The starting design is a 68-residue minibinder that lays its first helix against a mostly helical patch of a bacterial uracil phosphoribosyltransferase.

Target sequence: MQIQVVNHPLIKEKMTRLRDKNTPPVVFRQLLDQIAQLILFDVTRDLPVREKKVTTPLEETTGYELDVSGITVVPILRAGLGFLDAVMDLIPEANVGHIGLTRNEETLEPIKYYCKIPKDKDAEIILIDPMLATGGSAVAALSMLKADGYKHFRFMCLVAAPDGVKLVNKVHPDVPIYTAALDDHLNEHGYIVPGLGDAGDRVFGTVE

Starting design: SLREFLEKQISDSTMGVFNLKVADFYVEQSAEKNKGKVSALIQEAIRIIKEGIEILKKILALLEEAAQ

Predicted structure:
């Protein structure tokens, strides 16, 4: 099973507060942003750089810039939007795509109800969704983007379950997965346990 | 155009392979839970899916050769 659980004391402390059922939506969102930026630090660790001259107030010296054609951030709608602000704060030069998926109840086939992705097929894609539960949405998004010619992927989530990780590893073994936590299991309804509830609902205030 | 047709066939075949990998995962997971006890219906589904995988592998290989 291939997944990178970002092991950091600040993530552990913030995740504990995020999991608390009594954490109000404004605090939940702030914690999510902070955790997302800490995970993103590891997600981007292996991006290539190239040398670039820079002139400080004192002298010319060697600096660096990213050696990629582009970075494209793709939230899986709706819940993936909860990560988007944190990513754009750290990587404001990134382009943003969106993919919305649903399932035909009769055929069980995935349906794109929305898909608009920047045209640069060589860009580094950061696919984001806070929950990697069964893996169905992540696999569908990756499969559709690969079939459209996109080549370079990494997947970022907040909480993952082993079943979802195994499915992504089976279908898309080339895609590294980054998370703040790998939880114990899925319950009989497909929810991550111990989890944190529905991340989309907690971010957007649609909790009953 | 021929180019557009081949690009469509490559995209459709790529989706087909990914979808079969998902199916294979769930079949393997089901077989492990049953510890070798598999109903006749599940065994028939396994045989049909395995045959479909081999056909799609051949189609994909032909499309890859056409791209050379």
């Amino acid at each position: 099973m291939q997944i990178q659980v970002v092991n950091h004391p600040l993530i552990k402390e913030k995740m504990t507060r995020l999991r608390d059922k009594n954490t109000p939506p404004v605090v939940f969102r702030q914690l999510l942003d902070q955790i997302a930026q800490l995970i993103l630090f590891d997600v981007t660790r292996d991006l290539p750089v190239r040398e670039k001259k820079v002139t400080t107030p004192l002298e010319e010296t060697t600096g660096y810039e990213l050696d990629v054609s582009g970075i494209t951030v793709v939230p899986i709608l709706r819940a993936g939007l909860g990560f988007l602000d944190a990513v754009m704060d750290l990587i404001p030069e990134a382009n943003v795509g969106h993919i919305g998926l649903t399932r035909n109840e009769e055929t069980l086939e995935p349906i794109k109800y929305y898909c608009k992705i920047p045209k640069d097929k060589d860009a580094e894609i950061i696919l984001i969704d806070p929950m990697l539960a069964t893996g169905g949405s992540a696999v569908a998004a990756l499969s559709m983007l690969k079939a459209d010619g996109y080549k370079h992927f990494r997947f970022m989530c907040l909480v993952a379950a082993p079943d979802g990780v195994k499915l992504v590893n089976k279908v898309h073994p080339d895609v590294p997965i980054y998370t703040a936590a790998l939880d114990d299991h899925l319950n009989e309804h497909g929810y991550i346990v111990p989890g944190l509830g529905d991340a989309g609902d907690r971010v957007f205030g649609t909790v009953e | 155009s021929l180019r557009e047709f081949l690009e469509k066939q490559i995209s459709d075949s790529t989706m087909g392979v990914f979808n079969l990998k998902v199916a294979d995962f769930y079949v393997e997971q089901s077989a492990e839970k049953n510890k070798g006890k598999v109903s006749a219906l599940i065994q028939e589904a396994i045989r049909i899916i395995k045959e479909g995988i081999e056909i799609l592998k051949k189609i994909l290989a032909l499309l890859e050769e056409a791209a050379q």

At one end of the interface, binder Thr14 and Met15 rest on target Ala147. In the middle, binder Phe18, Lys21 and Val22 gather around target Val171. At the other end, binder Phe25 lies across target Lys166, Leu167 and Lys170, while binder Asp24 and Glu28 form salt bridges with that same Lys170.

All structures and binding changes here are computed from modelled interfaces, not measured. Each variant makes substitutions in the working design, the best binder so far, and is compared with it.

## Variant 1: V22F

Problem: Binder Val22 sits against target Leu167 and Val171. What does the larger side chain of V22F do?

Solution: V22F reduces predicted binding. The variant has no reliable placement on the target, so its contacts are unknown. The space that suits valine may be too tight for an aromatic ring.

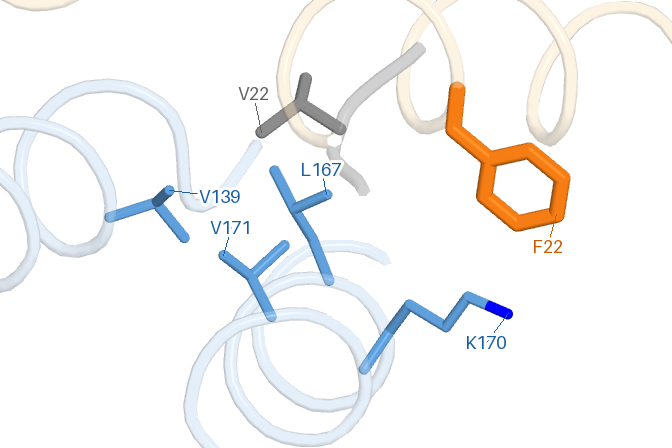
V22F is overlaid on the earlier pose, with the old side chain gray, the new one orange, and target residues, including Leu167 and Val171, blue. In every panel, a dashed line is a polar contact in that particular model; the discussion ignores those that don't recur across predictions.

## Variant 2: S11M, F18L, E28R

Problem: How do S11M, F18L and E28R, spread along the binder's first helix, fare together?

Solution: Predicted binding is weaker, and the binder's position becomes uncertain. Leucine removes the ring that lay against target Val171 and His172, and arginine reverses the charge facing target Lys170. Either could matter, as could the methionine at the edge.

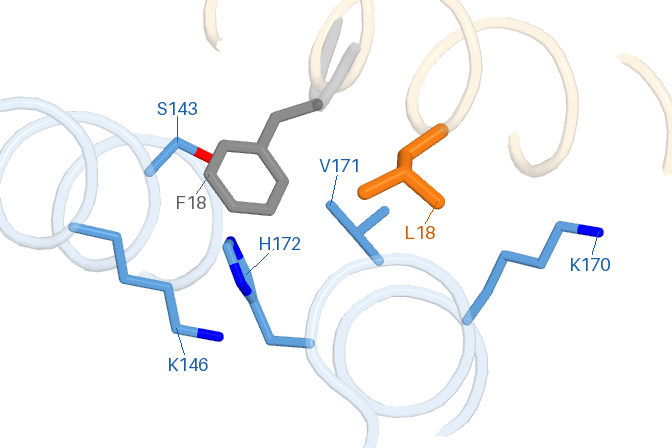
F18L is overlaid on the earlier pose beside target Ser143, Lys146, Val171 and His172.

## Variant 3: V22E, D24Q, F25G

Problem: What follows from V22E, D24Q and F25G, all near target Leu167 or Lys170?

Solution: The combination reduces predicted binding, leaving no dependable pose. Glutamate brings charge to a nonpolar contact, glutamine cannot form aspartate's salt bridge, and glycine removes a ring while tending to loosen helices. Their effects cannot be separated.

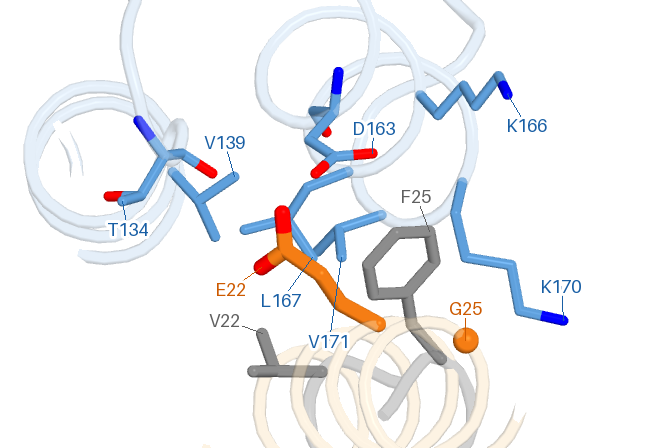
F25G and V22E are superimposed on the earlier pose near target Lys166, Leu167, Lys170 and Val171.

## Variant 4: S11M, T14L, F18E

Problem: S11M and T14L add nonpolar bulk near target Ala147, while F18E places an acid near target Lys146. What is the net effect?

Solution: Predicted binding is reduced. No clear arrangement emerges, but losing binder Phe18's broad packing surface plausibly costs more than any new charge pairing could return.

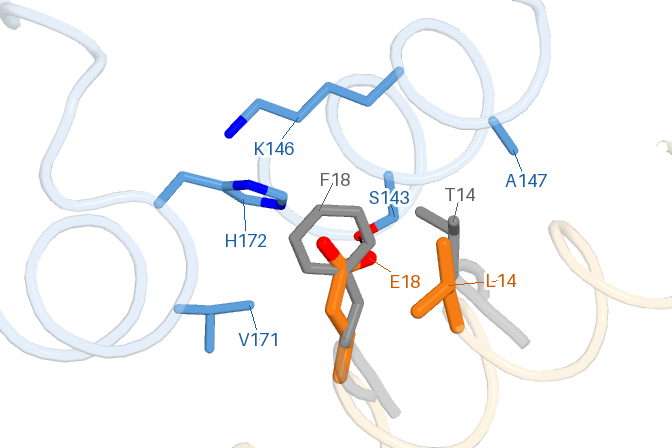
F18E and T14L appear with target Ser143, Lys146, Ala147, Val171 and His172.

## Variant 5: S11Y, D12K, K21M

Problem: S11Y adds a ring, D12K reverses a charge and K21M removes one. How does the design respond?

Solution: Predicted binding is much stronger, and this becomes the working design. Where binder Ser11 only grazed target Ala147 and Asp148, Tyr11 packs against them. Binder Met21 keeps lysine's contact with target Val171, and its uncharged side chain may suit that nonpolar partner better. Binder position 12 has no lasting target contact before or after.

The tyrosine is an appealing explanation, but no substitution is tested alone. The gain comes even though binder Lys50 now lies near the similarly charged target Lys170.

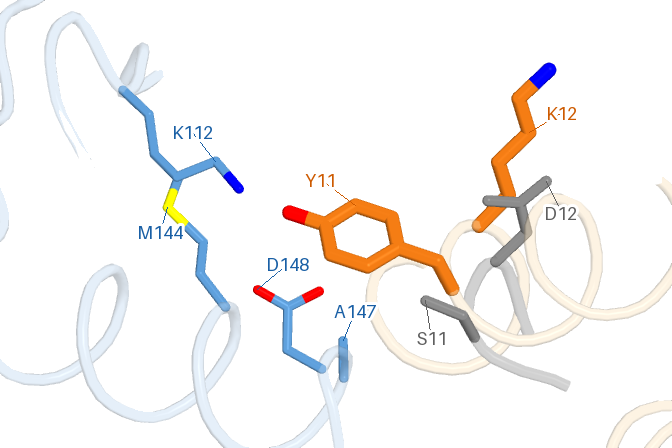
S11Y and D12K are shown with target Lys112, Met144, Ala147 and Asp148.

## Variant 6: Y11N, D24T, Y26R

Problem: What happens when Y11N, D24T and Y26R replace two binder tyrosines and an aspartate?

Solution: Predicted binding is sharply reduced, with no trustworthy pose. The binder gives up its ring on target Ala147 and Asp148, and an acid paired with target Lys170. Binder Tyr26 only brushed target Thr134 and Leu167, though a positive charge there might also be unwelcome.

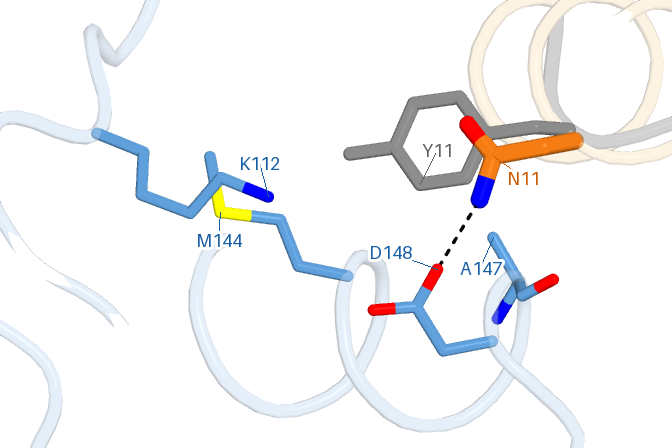
Y11N is shown beside target Lys112, Met144, Ala147 and Asp148.

## Variant 7: G52A

Problem: Binder Gly52 lies in the second helix, without steady target contact. What does adding a methyl group through G52A do?

Solution: G52A makes predicted binding much weaker, and the binder can no longer be placed reliably. Target contacts do not explain this. Alanine usually favors helices, but here it might crowd the binder's own fold.

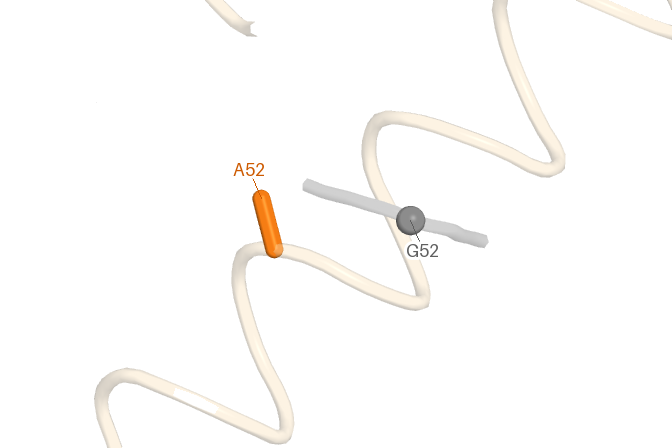
G52A is overlaid on the earlier pose, with no target residue close enough to draw.

## Variant 8: Y11A, F18H, V22L

Problem: How do Y11A, F18H and V22L, all at binder packing positions, affect the design?

Solution: Together they greatly reduce predicted binding and leave the pose unresolved. Alanine probably cannot cover target Ala147 and Asp148 as tyrosine does, histidine is more polar than phenylalanine, and leucine needs more room beside target Leu167. Any of these could contribute.

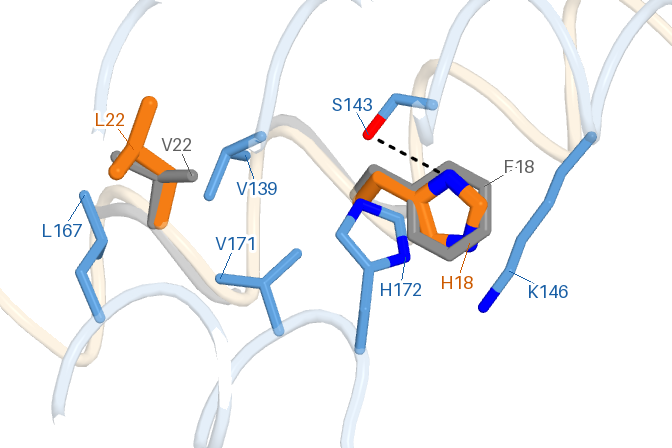
F18H and V22L appear among target Ser143, Lys146, Leu167, Val171 and His172.

## Variant 9: I49T

Problem: I49T puts a smaller, more polar residue in the binder's second helix. Does it matter?

Solution: Predicted binding is essentially unchanged, and I49T is not kept. Neither side chain contacts the target consistently. Binder Lys50 is no longer close to target Lys170, with no evident benefit.

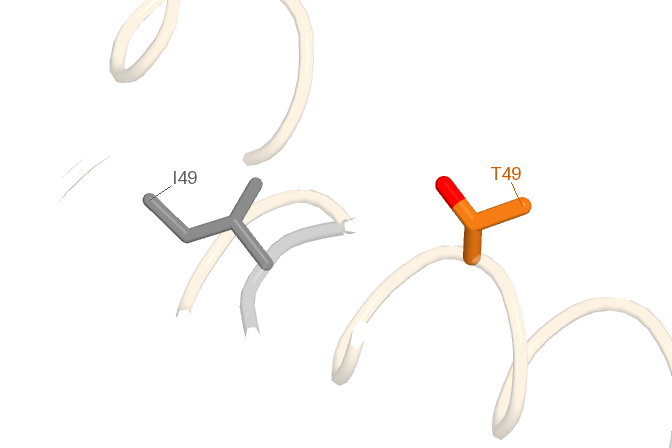
I49T is shown with the old binder laid onto the new pose and no target residue nearby.

## Variant 10: Y11F, M15V, F25M

Problem: Y11F, M15V and F25M each put a nonpolar side chain at a binder packing position. What is the result?

Solution: Predicted binding is far weaker, and no convincing complex emerges. Valine may be too short to follow binder Met15 across target Ser143, Met144 and Ala147, while methionine lacks binder Phe25's flat face. The effect of removing Tyr11's hydroxyl cannot be judged separately.

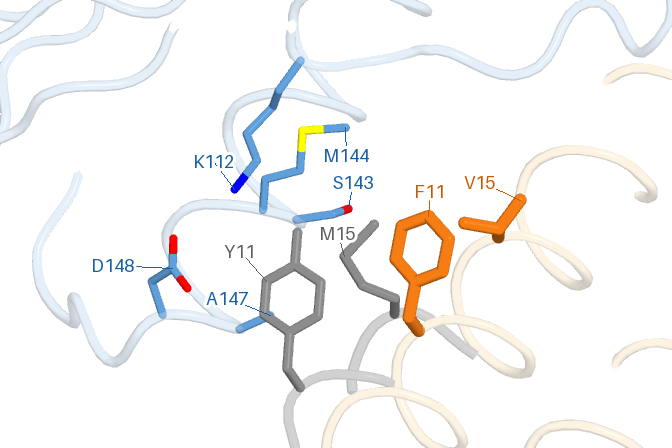
Y11F and M15V are superimposed on the earlier pose near target Ser143, Met144, Ala147 and Asp148.

## Variant 11: Q29S

Problem: Binder Gln29 makes glancing contact with target Asp163. What does shortening it through Q29S do?

Solution: Q29S greatly reduces predicted binding and leaves the placement in doubt. So faint a contact hardly accounts for the loss. Serine's lower preference for helices is one possible reason.

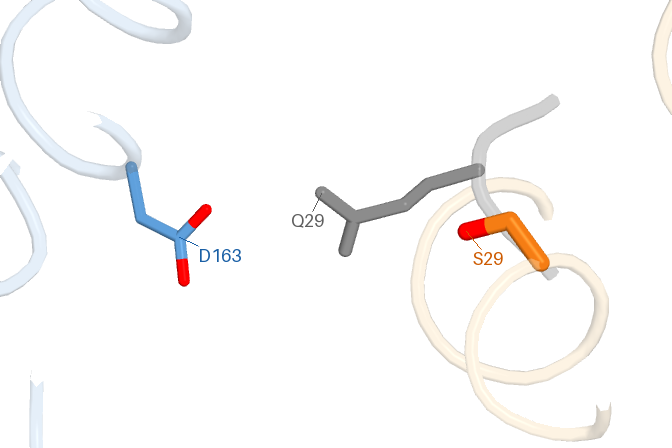
Q29S is overlaid on the earlier pose beside target Asp163.

## Variant 12: E28R

Problem: Binder Glu28 faces target Lys170. How does E28R fare on its own?

Solution: With E28R, predicted binding is much weaker. The salt bridge gives way to a positive arginine beside the positive lysine, suggesting that attraction has turned into repulsion. Binder Lys50 ceases to sit near that lysine, but this does not rescue the variant.

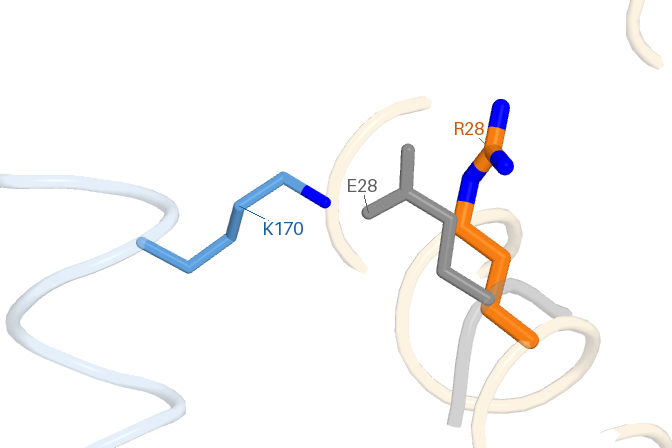
E28R is shown next to target Lys170.

## Variant 13: F18Y

Problem: What happens when F18Y adds a hydroxyl to the binder's central ring?

Solution: F18Y leaves predicted binding about unchanged, so the working design retains Phe18. Tyrosine meets the same target residues, Ser143, Lys146, Val171 and His172, and its hydroxyl seems to be tolerated without adding anything. The close approach of binder Lys50 to target Lys170 again disappears.

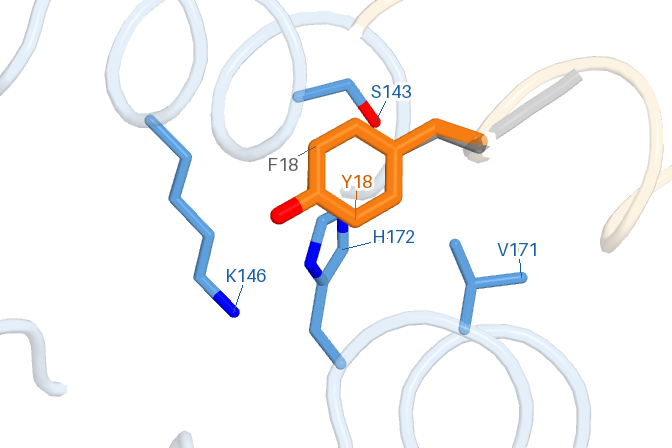
F18Y appears with target Ser143, Lys146, Val171 and His172.

## Variant 14: V17I

Problem: Binder Val17 is on the first helix but has no persistent target contact. What does the extra carbon of V17I do?

Solution: V17I improves predicted binding and joins the working design. Ile17 makes no steady contact either, so the effect is probably indirect, perhaps through a better-supported helix. Elsewhere, binder Asp24 now packs against target Lys170 as well as pairing with its charge, and binder Lys50 is no longer near that lysine. The latter shift also accompanies I49T and F18Y, so it is unlikely to explain the gain alone.

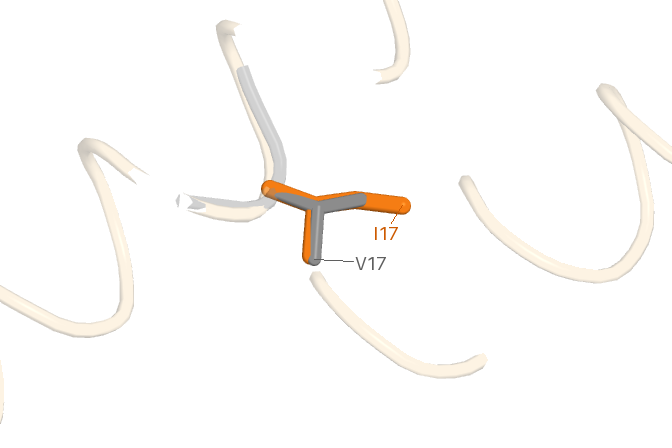
V17I is shown with no target residue near enough to draw.

## Variant 15: Q43E

Problem: Binder Gln43, on the second helix, just skims target Lys170. What does the negative charge of Q43E bring?

Solution: Predicted binding is effectively unchanged, and Q43E is not carried forward. Glu43 makes no sustained target contact. An opposite charge in the neighborhood apparently needs suitable geometry to become a salt bridge.

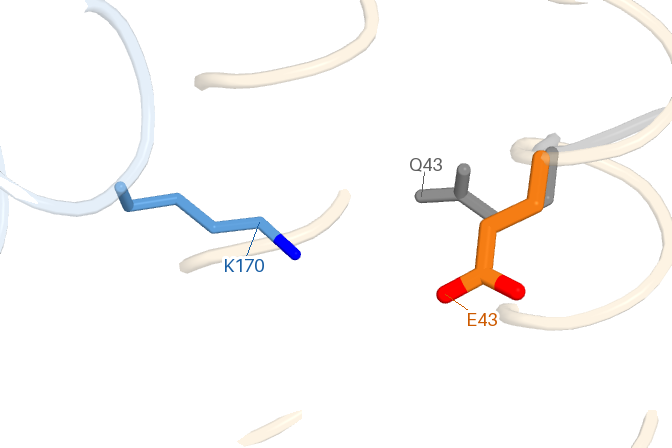
Q43E is shown with target Lys170.

## Variant 16: F18W

Problem: How does the interface respond when F18W enlarges the binder's central ring?

Solution: Predicted binding is greatly reduced by F18W. Trp18 keeps phenylalanine's partners and also reaches target Ala147, but binder Thr14 loses its own contact with that alanine. The bigger ring may disturb the neighboring fit, so touching more of the target need not help.

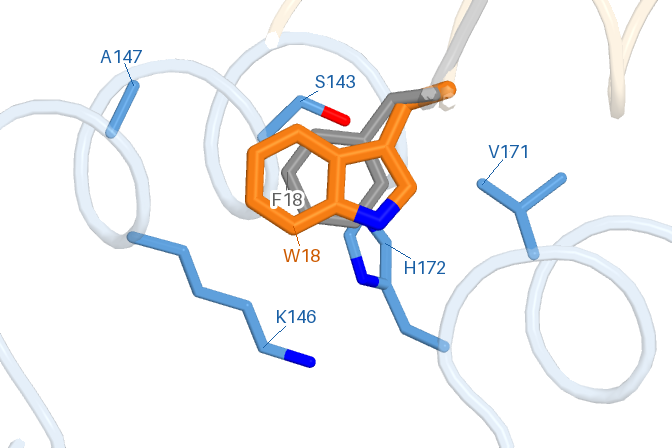
F18W appears among target Ser143, Lys146, Ala147, Val171 and His172.

## Variant 17: F18A

Problem: What if F18A instead trims that side chain to a methyl group?

Solution: F18A gives far weaker predicted binding. Binder Ala18 scarcely reaches target Ser143 and Val171, and contact with Lys146 and His172 is gone. It probably leaves a gap in the middle of the interface.

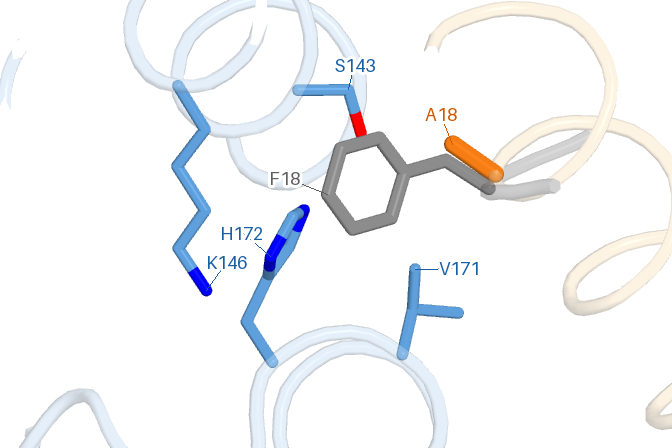
F18A is shown with target Ser143, Lys146, Val171 and His172.

## Variant 18: F25W, Y26F, E28Y

Problem: What comes of F25W, Y26F and E28Y, which group aromatic side chains near target Leu167 and Lys170?

Solution: Predicted binding is much weaker, and the pose is uncertain. Tyrosine cannot reproduce binder Glu28's salt bridge, and tryptophan may overfill the space that Phe25 occupies. Neither effect is isolated from the other or from Y26F.

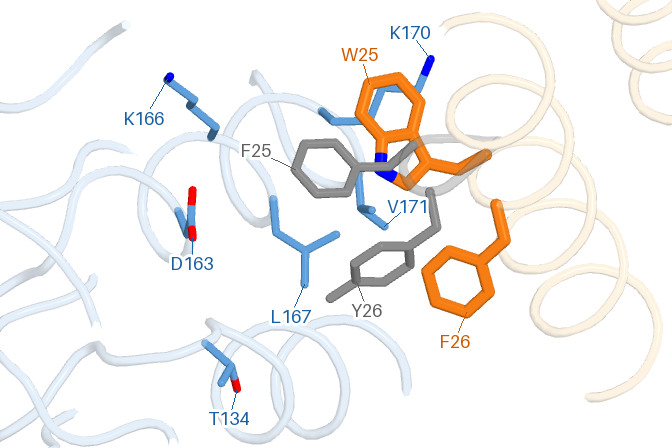
F25W and Y26F are overlaid on the earlier pose near target Thr134, Lys166, Leu167 and Lys170.

## What this target wants

The best design is variant 14, which carries S11Y, D12K, V17I and K21M. Its predicted binding is much stronger than the starting design's, and its interface is modelled with confidence.

Final design: SLREFLEKQIYKSTMGIFNLMVADFYVEQSAEKNKGKVSALIQEAIRIIKEGIEILKKILALLEEAAQ

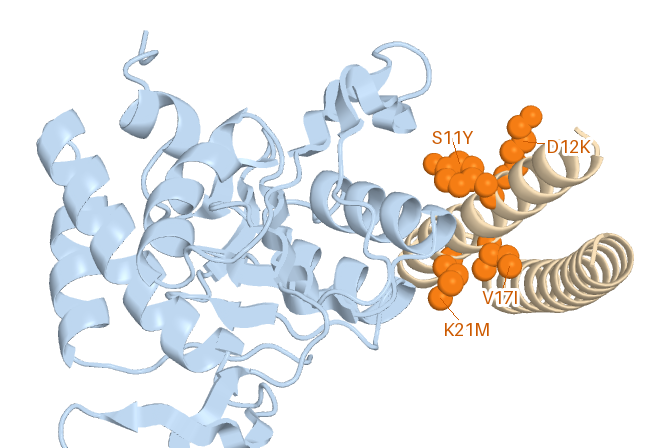
The whole final complex shows the target in pale blue, the binder in pale orange, and side chains that differ from the start as orange spheres.

The predictions favor a helix with a closely fitted, largely nonpolar face. At its center, binder position 18 needs a ring the size of phenylalanine or tyrosine against target Ser143, Lys146, Val171 and His172. Alanine appears too small and tryptophan too large.

On one side, binder Tyr11, Thr14 and Met15 cover the area around target Ala147. On the other, binder Met21 meets target Val171, and Val22 and Phe25 meet target Leu167. Valine is favored over phenylalanine at position 22, while support for the rest comes from combined substitutions.

Near target Lys170, the predictions favor keeping the acids at binder positions 24 and 28, with the clearest evidence for Glu28, and avoiding a positive charge at 28. They also favor Ile17, Gln29 and Gly52 over the alternatives tried, although these binder residues make little or no target contact, perhaps because they help hold the binding face in shape.